Target, a DUF1330 domain-containing protein from an unclassified Streptomyces: MPRSSAYGAGRTGEDITPAYAMAHSQSADPRPDIAEYIERIPATFEPYGGRFLVHATEHEVKEGTWPGHVVVIGFPGITEARTWWDSPAYQEVAPLRSRHVEGDIILVEGVPDDYDATATAKAVREALAADRALGPPSVNGDRPASKTCACRGKPSTRRRVRCGTRRRGRRAALSAYRRCRSRRAAGAADRRFPREGAS

Starting design, a 74-residue helical minibinder: QDLEYHYNAYKKHLPIIFEEERPSLIITLRARLERMGIKGLSDEKIEELFSAFEESAKKGLSFEEFEKEFEKLL

Modelled complex:
Amino acid sequence: MPRSSAYGAGRTGEDITPAYAMAHSQSADPRPDIAEYIERIPATFEPYGGRFLVHATEHEVKEGTWPGHVVVIGFPGITEARTWWDSPAYQEVAPLRSRHVEGDIILVEGVPDDYDATATAKAVREALAADRALGPPSVNGDRPASKTCACRGKPSTRRRVRCGTRRRGRRAALSAYRRCRSRRAAGAADRRFPREGAS
Amino acid sequence: QDLEYHYNAYKKHLPIIFEEERPSLIITLRARLERMGIKGLSDEKIEELFSAFEESAKKGLSFEEFEKEFEKLL
Repeated sequence: MPRSSAYGAGRTGEDITPAYAMAHSQSADPRPDIAEYIERIPATFEPYGGRFLVHATEHEVKEGTWPGHVVVIGFPGITEARTWWDSPAYQEVAPLRSRHVEGDIILVEGVPDDYDATATAKAVREALAADRALGPPSVNGDRPASKTCACRGKPSTRRRVRCGTRRRGRRAALSAYRRCRSRRAAGAADRRFPREGAS
Repeated sequence: QDLEYHYNAYKKHLPIIFEEERPSLIITLRARLERMGIKGLSDEKIEELFSAFEESAKKGLSFEEFEKEFEKLL
């Protein structure tokens, strides 16, 4: 049997929604601890599949302000990013940075290679249509009338009953979109970070 | 290949990998295998696979040498 069956059970396998650790650091004055952090941090994330994608390279501000530096570390997926963040190795070095640098750090899941932004646009338009159908929800009596969320009744056709919640307003539509989207990461497995630093 | 990168990075950084990292690295190995389509592994099996990964790296084996052992365990 080819090797693929040993690994992928017959699939190509690399269907990825990548993830990123992104930092916005201000005033990273040169300090020995920061130099040590920089020297040690790759060894903390590389075992988790992490790689620098941006490391304080010069950036151009096109609108707004971005004082300080930008750092982006890419990961094969959000599980790896979260696991790295919580790892003993990273947590041992994190104070070298956090004691000296002001800034924000987030972990964020990217999009799969076959992401189609028109689906996002469609969800936004559907949410806008739902808001018009509901009317501005605020002022006139909240509407509770209907708490029918789990209407059982006969029209279980209310599928809506189950997945339905047609009138969840705009925020709900976006949430529903994200739930549906999260399962569709199949397709031309490409990698945001193709192993270029391999050596 | 994601698994090859994972193995080589682990081997490269062995000096800083503490025993306490092990549960985290096992979680990561499972996630990589699932993306390869290898799902449903029991906790005992993933532990066995990680042990082979770990011992091969400690011996300095190439990925290709490790892969031969890994495939036997799948």

The site centers on target Glu46, Pro47 and Tyr48, together with a second stretch running from Pro76 to Glu92. Binder helix 1 lies against target Glu46 and its neighbors, while helix 2 crosses target Tyr48, reaching Pro88 at one end and Glu80 at the other. Every structure here is predicted, and every statement about binding is computed from those structures rather than measured.

The first mutant, E20Y/L25H, ranks far lower than the starting design. Originally, binder Glu20 rests against target Pro88, and binder Leu25 covers target Pro47 and Tyr48. A polar histidine may suit those two rings poorly, but the mutant cannot be placed reliably on the target, and either substitution could be responsible.

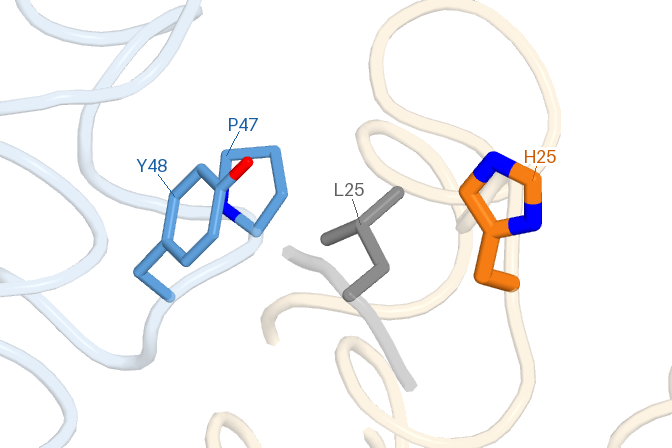
L25H laid onto the earlier pose, with the old side chain in gray, the new one in orange, and target Pro47 and Tyr48 in blue. Only one of the repeated predictions is pictured each time, with dashes for its possible hydrogen bonds; the text follows the consensus of the predictions, so the two can differ.

A9L, in helix 1, is predicted to weaken binding. Leucine meets target Glu46 just as alanine does, but binder Tyr5 loses its contact with target Gly49 and its hydrogen bond to the Gly50 backbone. The added bulk may unseat this helix, and new contacts with target Tyr177 and Arg184 apparently do not compensate.

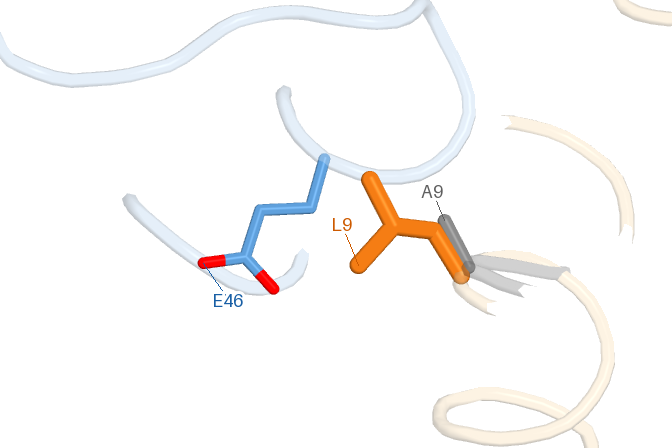
A9L beside target Glu46.

With E71Y, the ranking stays about the same. The helix 4 glutamate has no stable partner, whereas tyrosine reaches target Tyr7 in a shifted pose. The extra contact brings no clear benefit, and the starting design remains the running best.

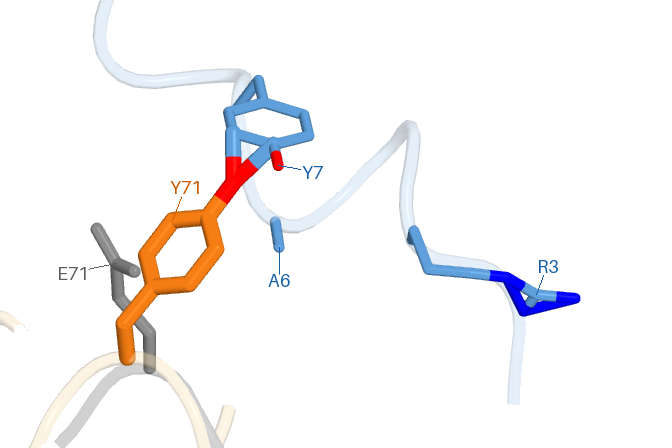
E71Y with target Arg3, Ala6 and Tyr7.

R35M/F70M is expected to be a weaker binder. Binder Arg35, on helix 2, lies against target Pro76 and forms a salt bridge with Glu80. In the altered pose, binder Met35 touches target Ile16 instead, and binder Met70 finds target Tyr177. Losing the charge is a plausible cost, even though binder Arg32 takes over the pairing with target Glu80.

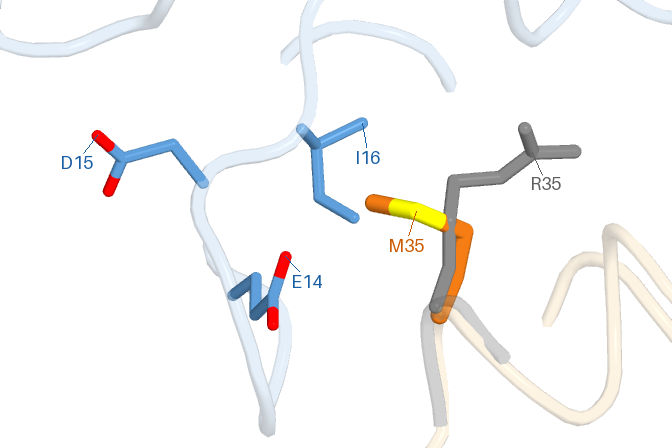
R35M near target Glu14, Asp15 and Ile16.

H13I/R35F ranks much lower and yields no trustworthy pose. In the running best, binder His13 hydrogen-bonds to target Glu46, and binder Arg35 pairs with target Glu80. Neither hydrophobic replacement can serve a carboxylate that way, which may explain the drop.

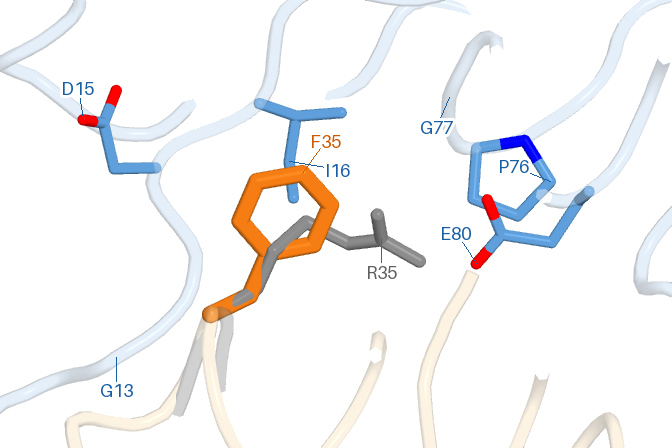
R35F laid onto the earlier pose, among target Asp15, Ile16, Pro76 and Glu80.

Predicted binding is essentially unchanged by L61M. This binder loop position makes no lasting contact with either side chain, so a neutral result is unsurprising, and the substitution is not kept.

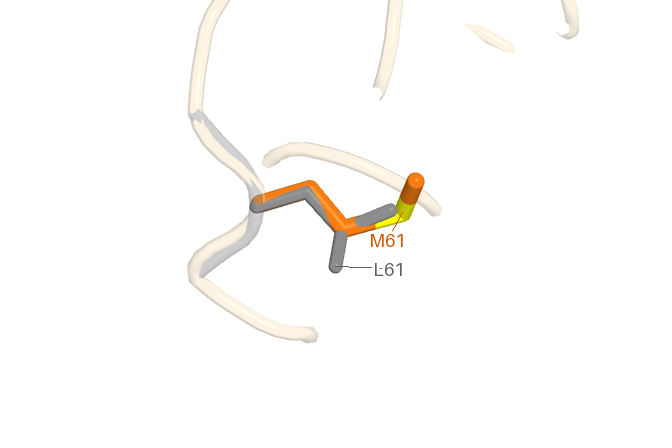
L61M, with no target residue close enough to draw.

Y5E/R35N is predicted to diminish binding sharply. Binder Glu5 keeps none of the tyrosine's hold on target Gly49 and Gly50, and the short, neutral Asn35 only grazes target Glu14 and Glu80. The pose moves, and binder Leu25 comes off target Pro47. Both substitutions also make the binder more negative, probably a poor match for a site with so many acidic residues.

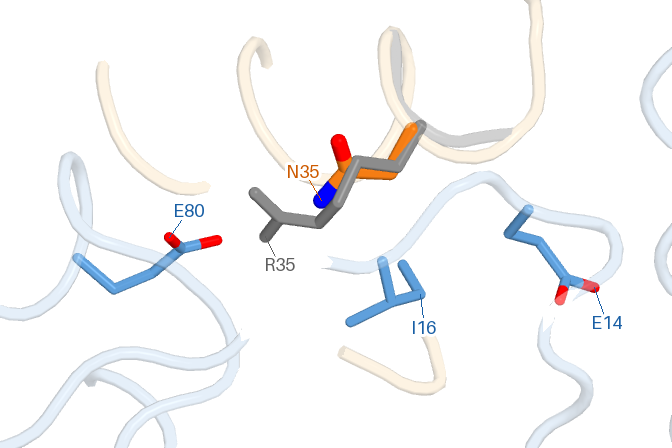
R35N with target Glu14, Ile16 and Glu80.

The I27L/L74A mutant falls far below the running best. Beforehand, binder Ile27 only brushes target Thr79 and Thr83, and the binder's terminal Leu74 has no regular partner. There is no dependable pose for the mutant, and the contacts do not explain so large a loss.

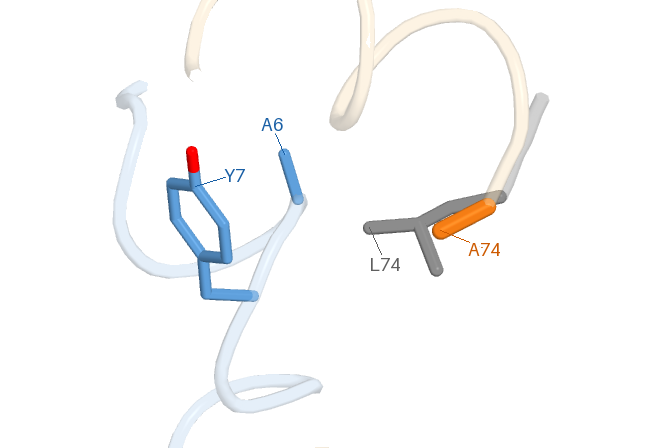
L74A laid onto the earlier pose, near target Ala6 and Tyr7.

I38V makes no real difference to the ranking. Valine in this binder loop meets target Ala173, Ala176 and Tyr177, where isoleucine has no consistent contact. Touching the target's C-terminal region seems to be worth little here, and Ile38 stays.

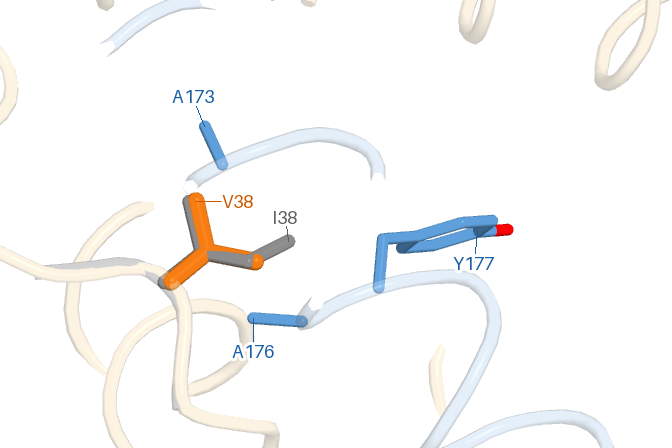
I38V with target Ala173, Ala176 and Tyr177.

L25Y/L74I is predicted to bind more weakly. Binder Tyr25 still covers target Pro47 and Tyr48, while binder position 74 remains out of contact. The pose shifts, perhaps to accommodate the larger ring, and a new salt bridge from binder Lys39 to target Asp15 does not rescue the design.

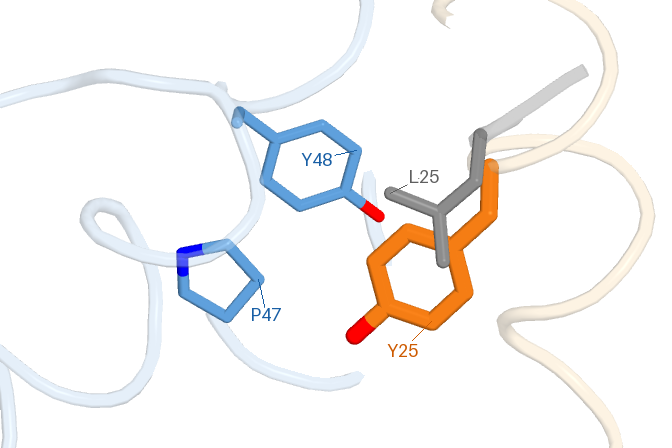
L25Y against target Pro47 and Tyr48.

H13Y/M36I ranks higher and becomes the running best. Like histidine, binder Tyr13 sits on target Ala43, Glu46 and Pro47 and hydrogen-bonds to Glu46. Binder position 36 merely trades a glancing contact with target Gly13 for one with Glu14. Elsewhere, binder His6 now meets target Gly49, and binder Thr28 meets target Thr83. A broader ring that preserves the hydrogen bond is an appealing explanation, but neither substitution is tested alone.

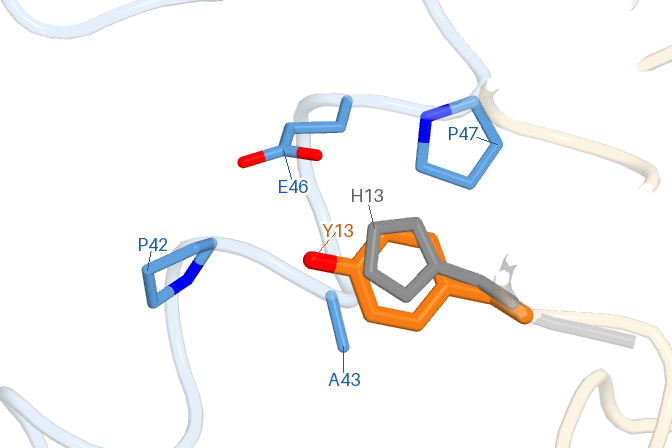
H13Y with target Pro42, Ala43, Glu46 and Pro47.

On this new background, F18N/L25I is predicted to weaken binding. Binder Phe18, in the loop before helix 2, leans on target Pro88, Ala89 and Glu92, and asparagine gives all of that up. The β-branched Ile25 keeps target Tyr48 but misses Pro47. Both substitutions remove nonpolar contact, so both may contribute.

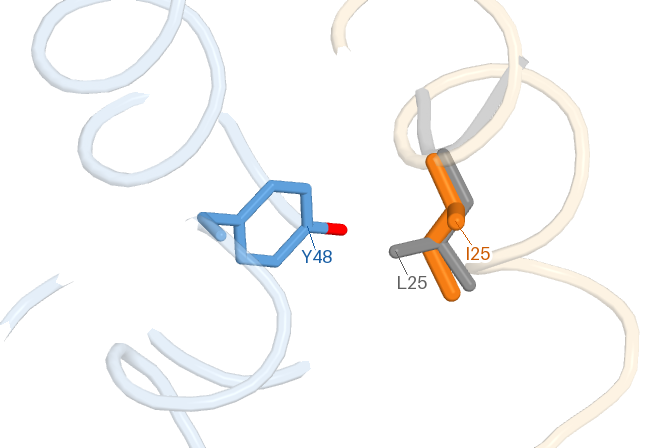
L25I beside target Tyr48.

L25A/E64I is expected to be a much weaker binder. Alanine no longer reaches target Pro47 or Tyr48, and the pose shifts. Binder position 64, on helix 4, has no stable contact before or after, so uncovering the center of the site is the likelier cause.

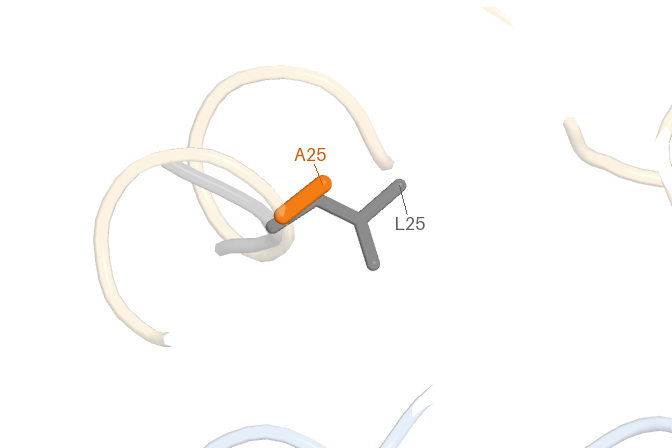
L25A, with no target residue within drawing distance.

R32K/E64Y also ranks far lower. Binder Arg32 skims target Pro47 and Glu80, lysine skims only Glu80, and binder Tyr64 finds no partner. The pose changes, but these faint contacts hardly account for the result. This mutant and the previous one both remove binder Glu64, so a role for that glutamate cannot be excluded.

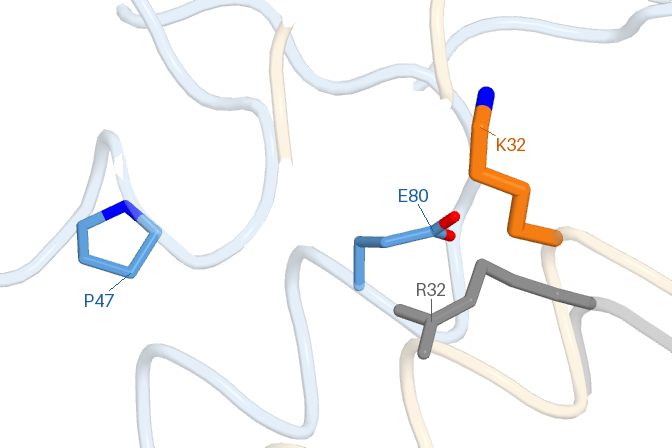
R32K near target Pro47 and Glu80.

S24Y is predicted to boost binding, and it is carried forward. Serine at this helix 2 position touches only target Tyr48. Tyrosine keeps that contact and extends across target Thr83, Asp86, Ser87 and Pro88, while the pose adjusts and binder Thr28 leaves target Thr83. As a lone substitution it earns the credit, probably because the ring fills space between the two stretches of the site that serine leaves empty.

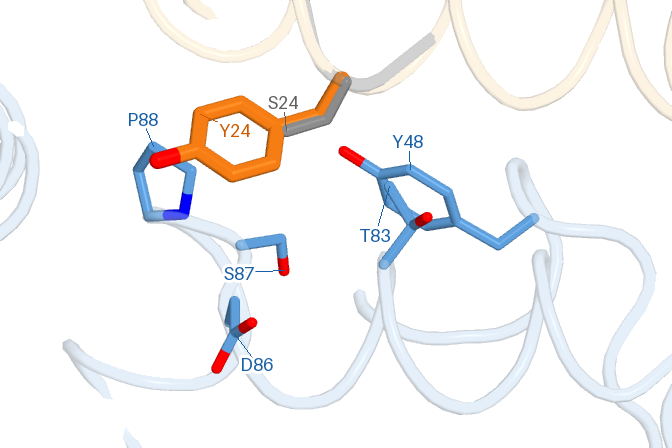
S24Y among target Tyr48, Thr83, Asp86, Ser87 and Pro88.

H6I/T28A is predicted to bind more tightly and takes over as the running best. Binder Ile6 drops the histidine's contact with target Gly49, and binder Ala28 retains target Tyr48 but not Glu80. In the shifted pose, binder Gln1 settles against target Gly49 and Pro76 and hydrogen-bonds to the Gly49 backbone, while binder Ala9 and Glu21 lose touch with target Glu46 and Pro88, respectively. A smaller residue at 28 may let helix 2 seat better, though the two effects cannot be separated.

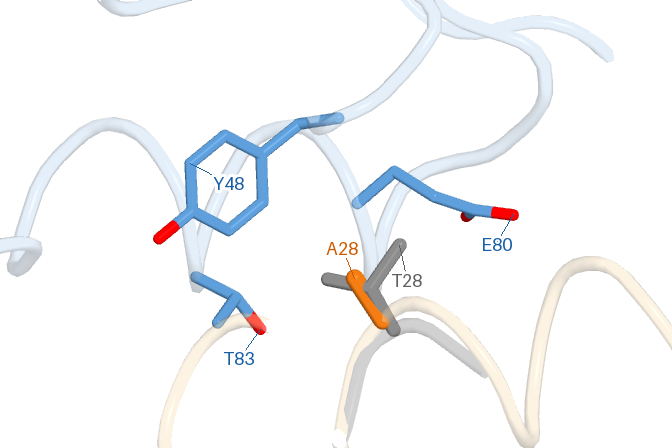
T28A with target Tyr48, Glu80 and Thr83.

For E67L/L74D, predicted binding drops steeply. Binder Glu67, on helix 4, hydrogen-bonds to target Tyr7, which leucine's side chain cannot do, and binder position 74 again makes no lasting contact. The pose moves, and binder Gln1 loses its grip on target Gly49 and Pro76. The missing hydrogen bond may matter, but so may swapping a leucine that could support the binder's own fold for a charge.

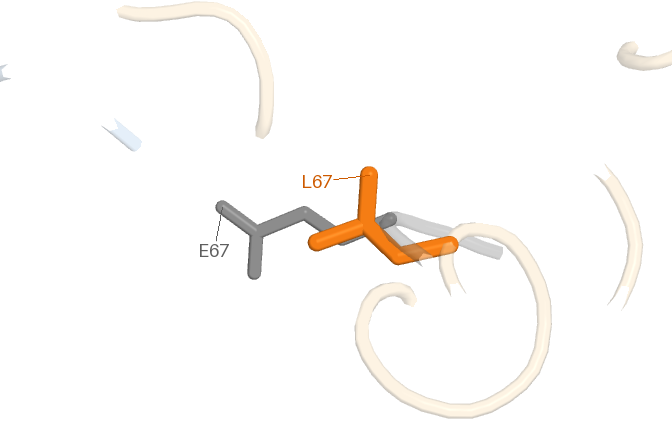
E67L, with no target residue near enough to show.

The best design overall is therefore H6I/H13Y/S24Y/T28A/M36I, which ranks far above the start and has a confidently predicted interface: QDLEYIYNAYKKYLPIIFEEERPYLIIALRARLERIGIKGLSDEKIEELFSAFEESAKKGLSFEEFEKEFEKLL

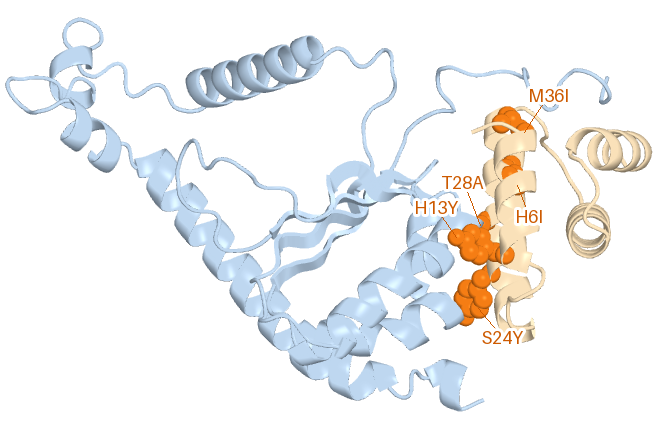
The whole final complex, with the target in pale blue, the binder in pale orange, and side chains that differ from the start as orange spheres.

The predictions favor a binder that covers target Pro47 and Tyr48 closely and surrounds them with polar contacts. The clearest preference is tyrosine at binder position 24, spanning from target Tyr48 to Pro88. Leucine appears to suit binder position 25, since mutants with histidine, tyrosine, isoleucine or alanine there all rank lower, though each carries a second substitution. With the same caveat, the favored binder has a ring at 13 that can hydrogen-bond to target Glu46, a small residue at 28, and arginine at 35 to pair with target Glu80.

Around that core, the best model has binder Glu21 hydrogen-bonding to target Tyr48, Ser87 and the Ala89 backbone, and binder Gln1 and Arg32 bonding to the backbone of target Gly49 and Pro47, respectively. Binder Lys39 pairs with target Asp15, and binder Glu67 bonds to target Tyr7. The predictions disfavor leucine at binder position 9, along with combinations that strip the binder's aromatic residues at 5 or 18 or its polar partners for target Glu46, Glu80 and Tyr7. Simply adding peripheral contacts, such as those around target Tyr177, brings no predicted gain.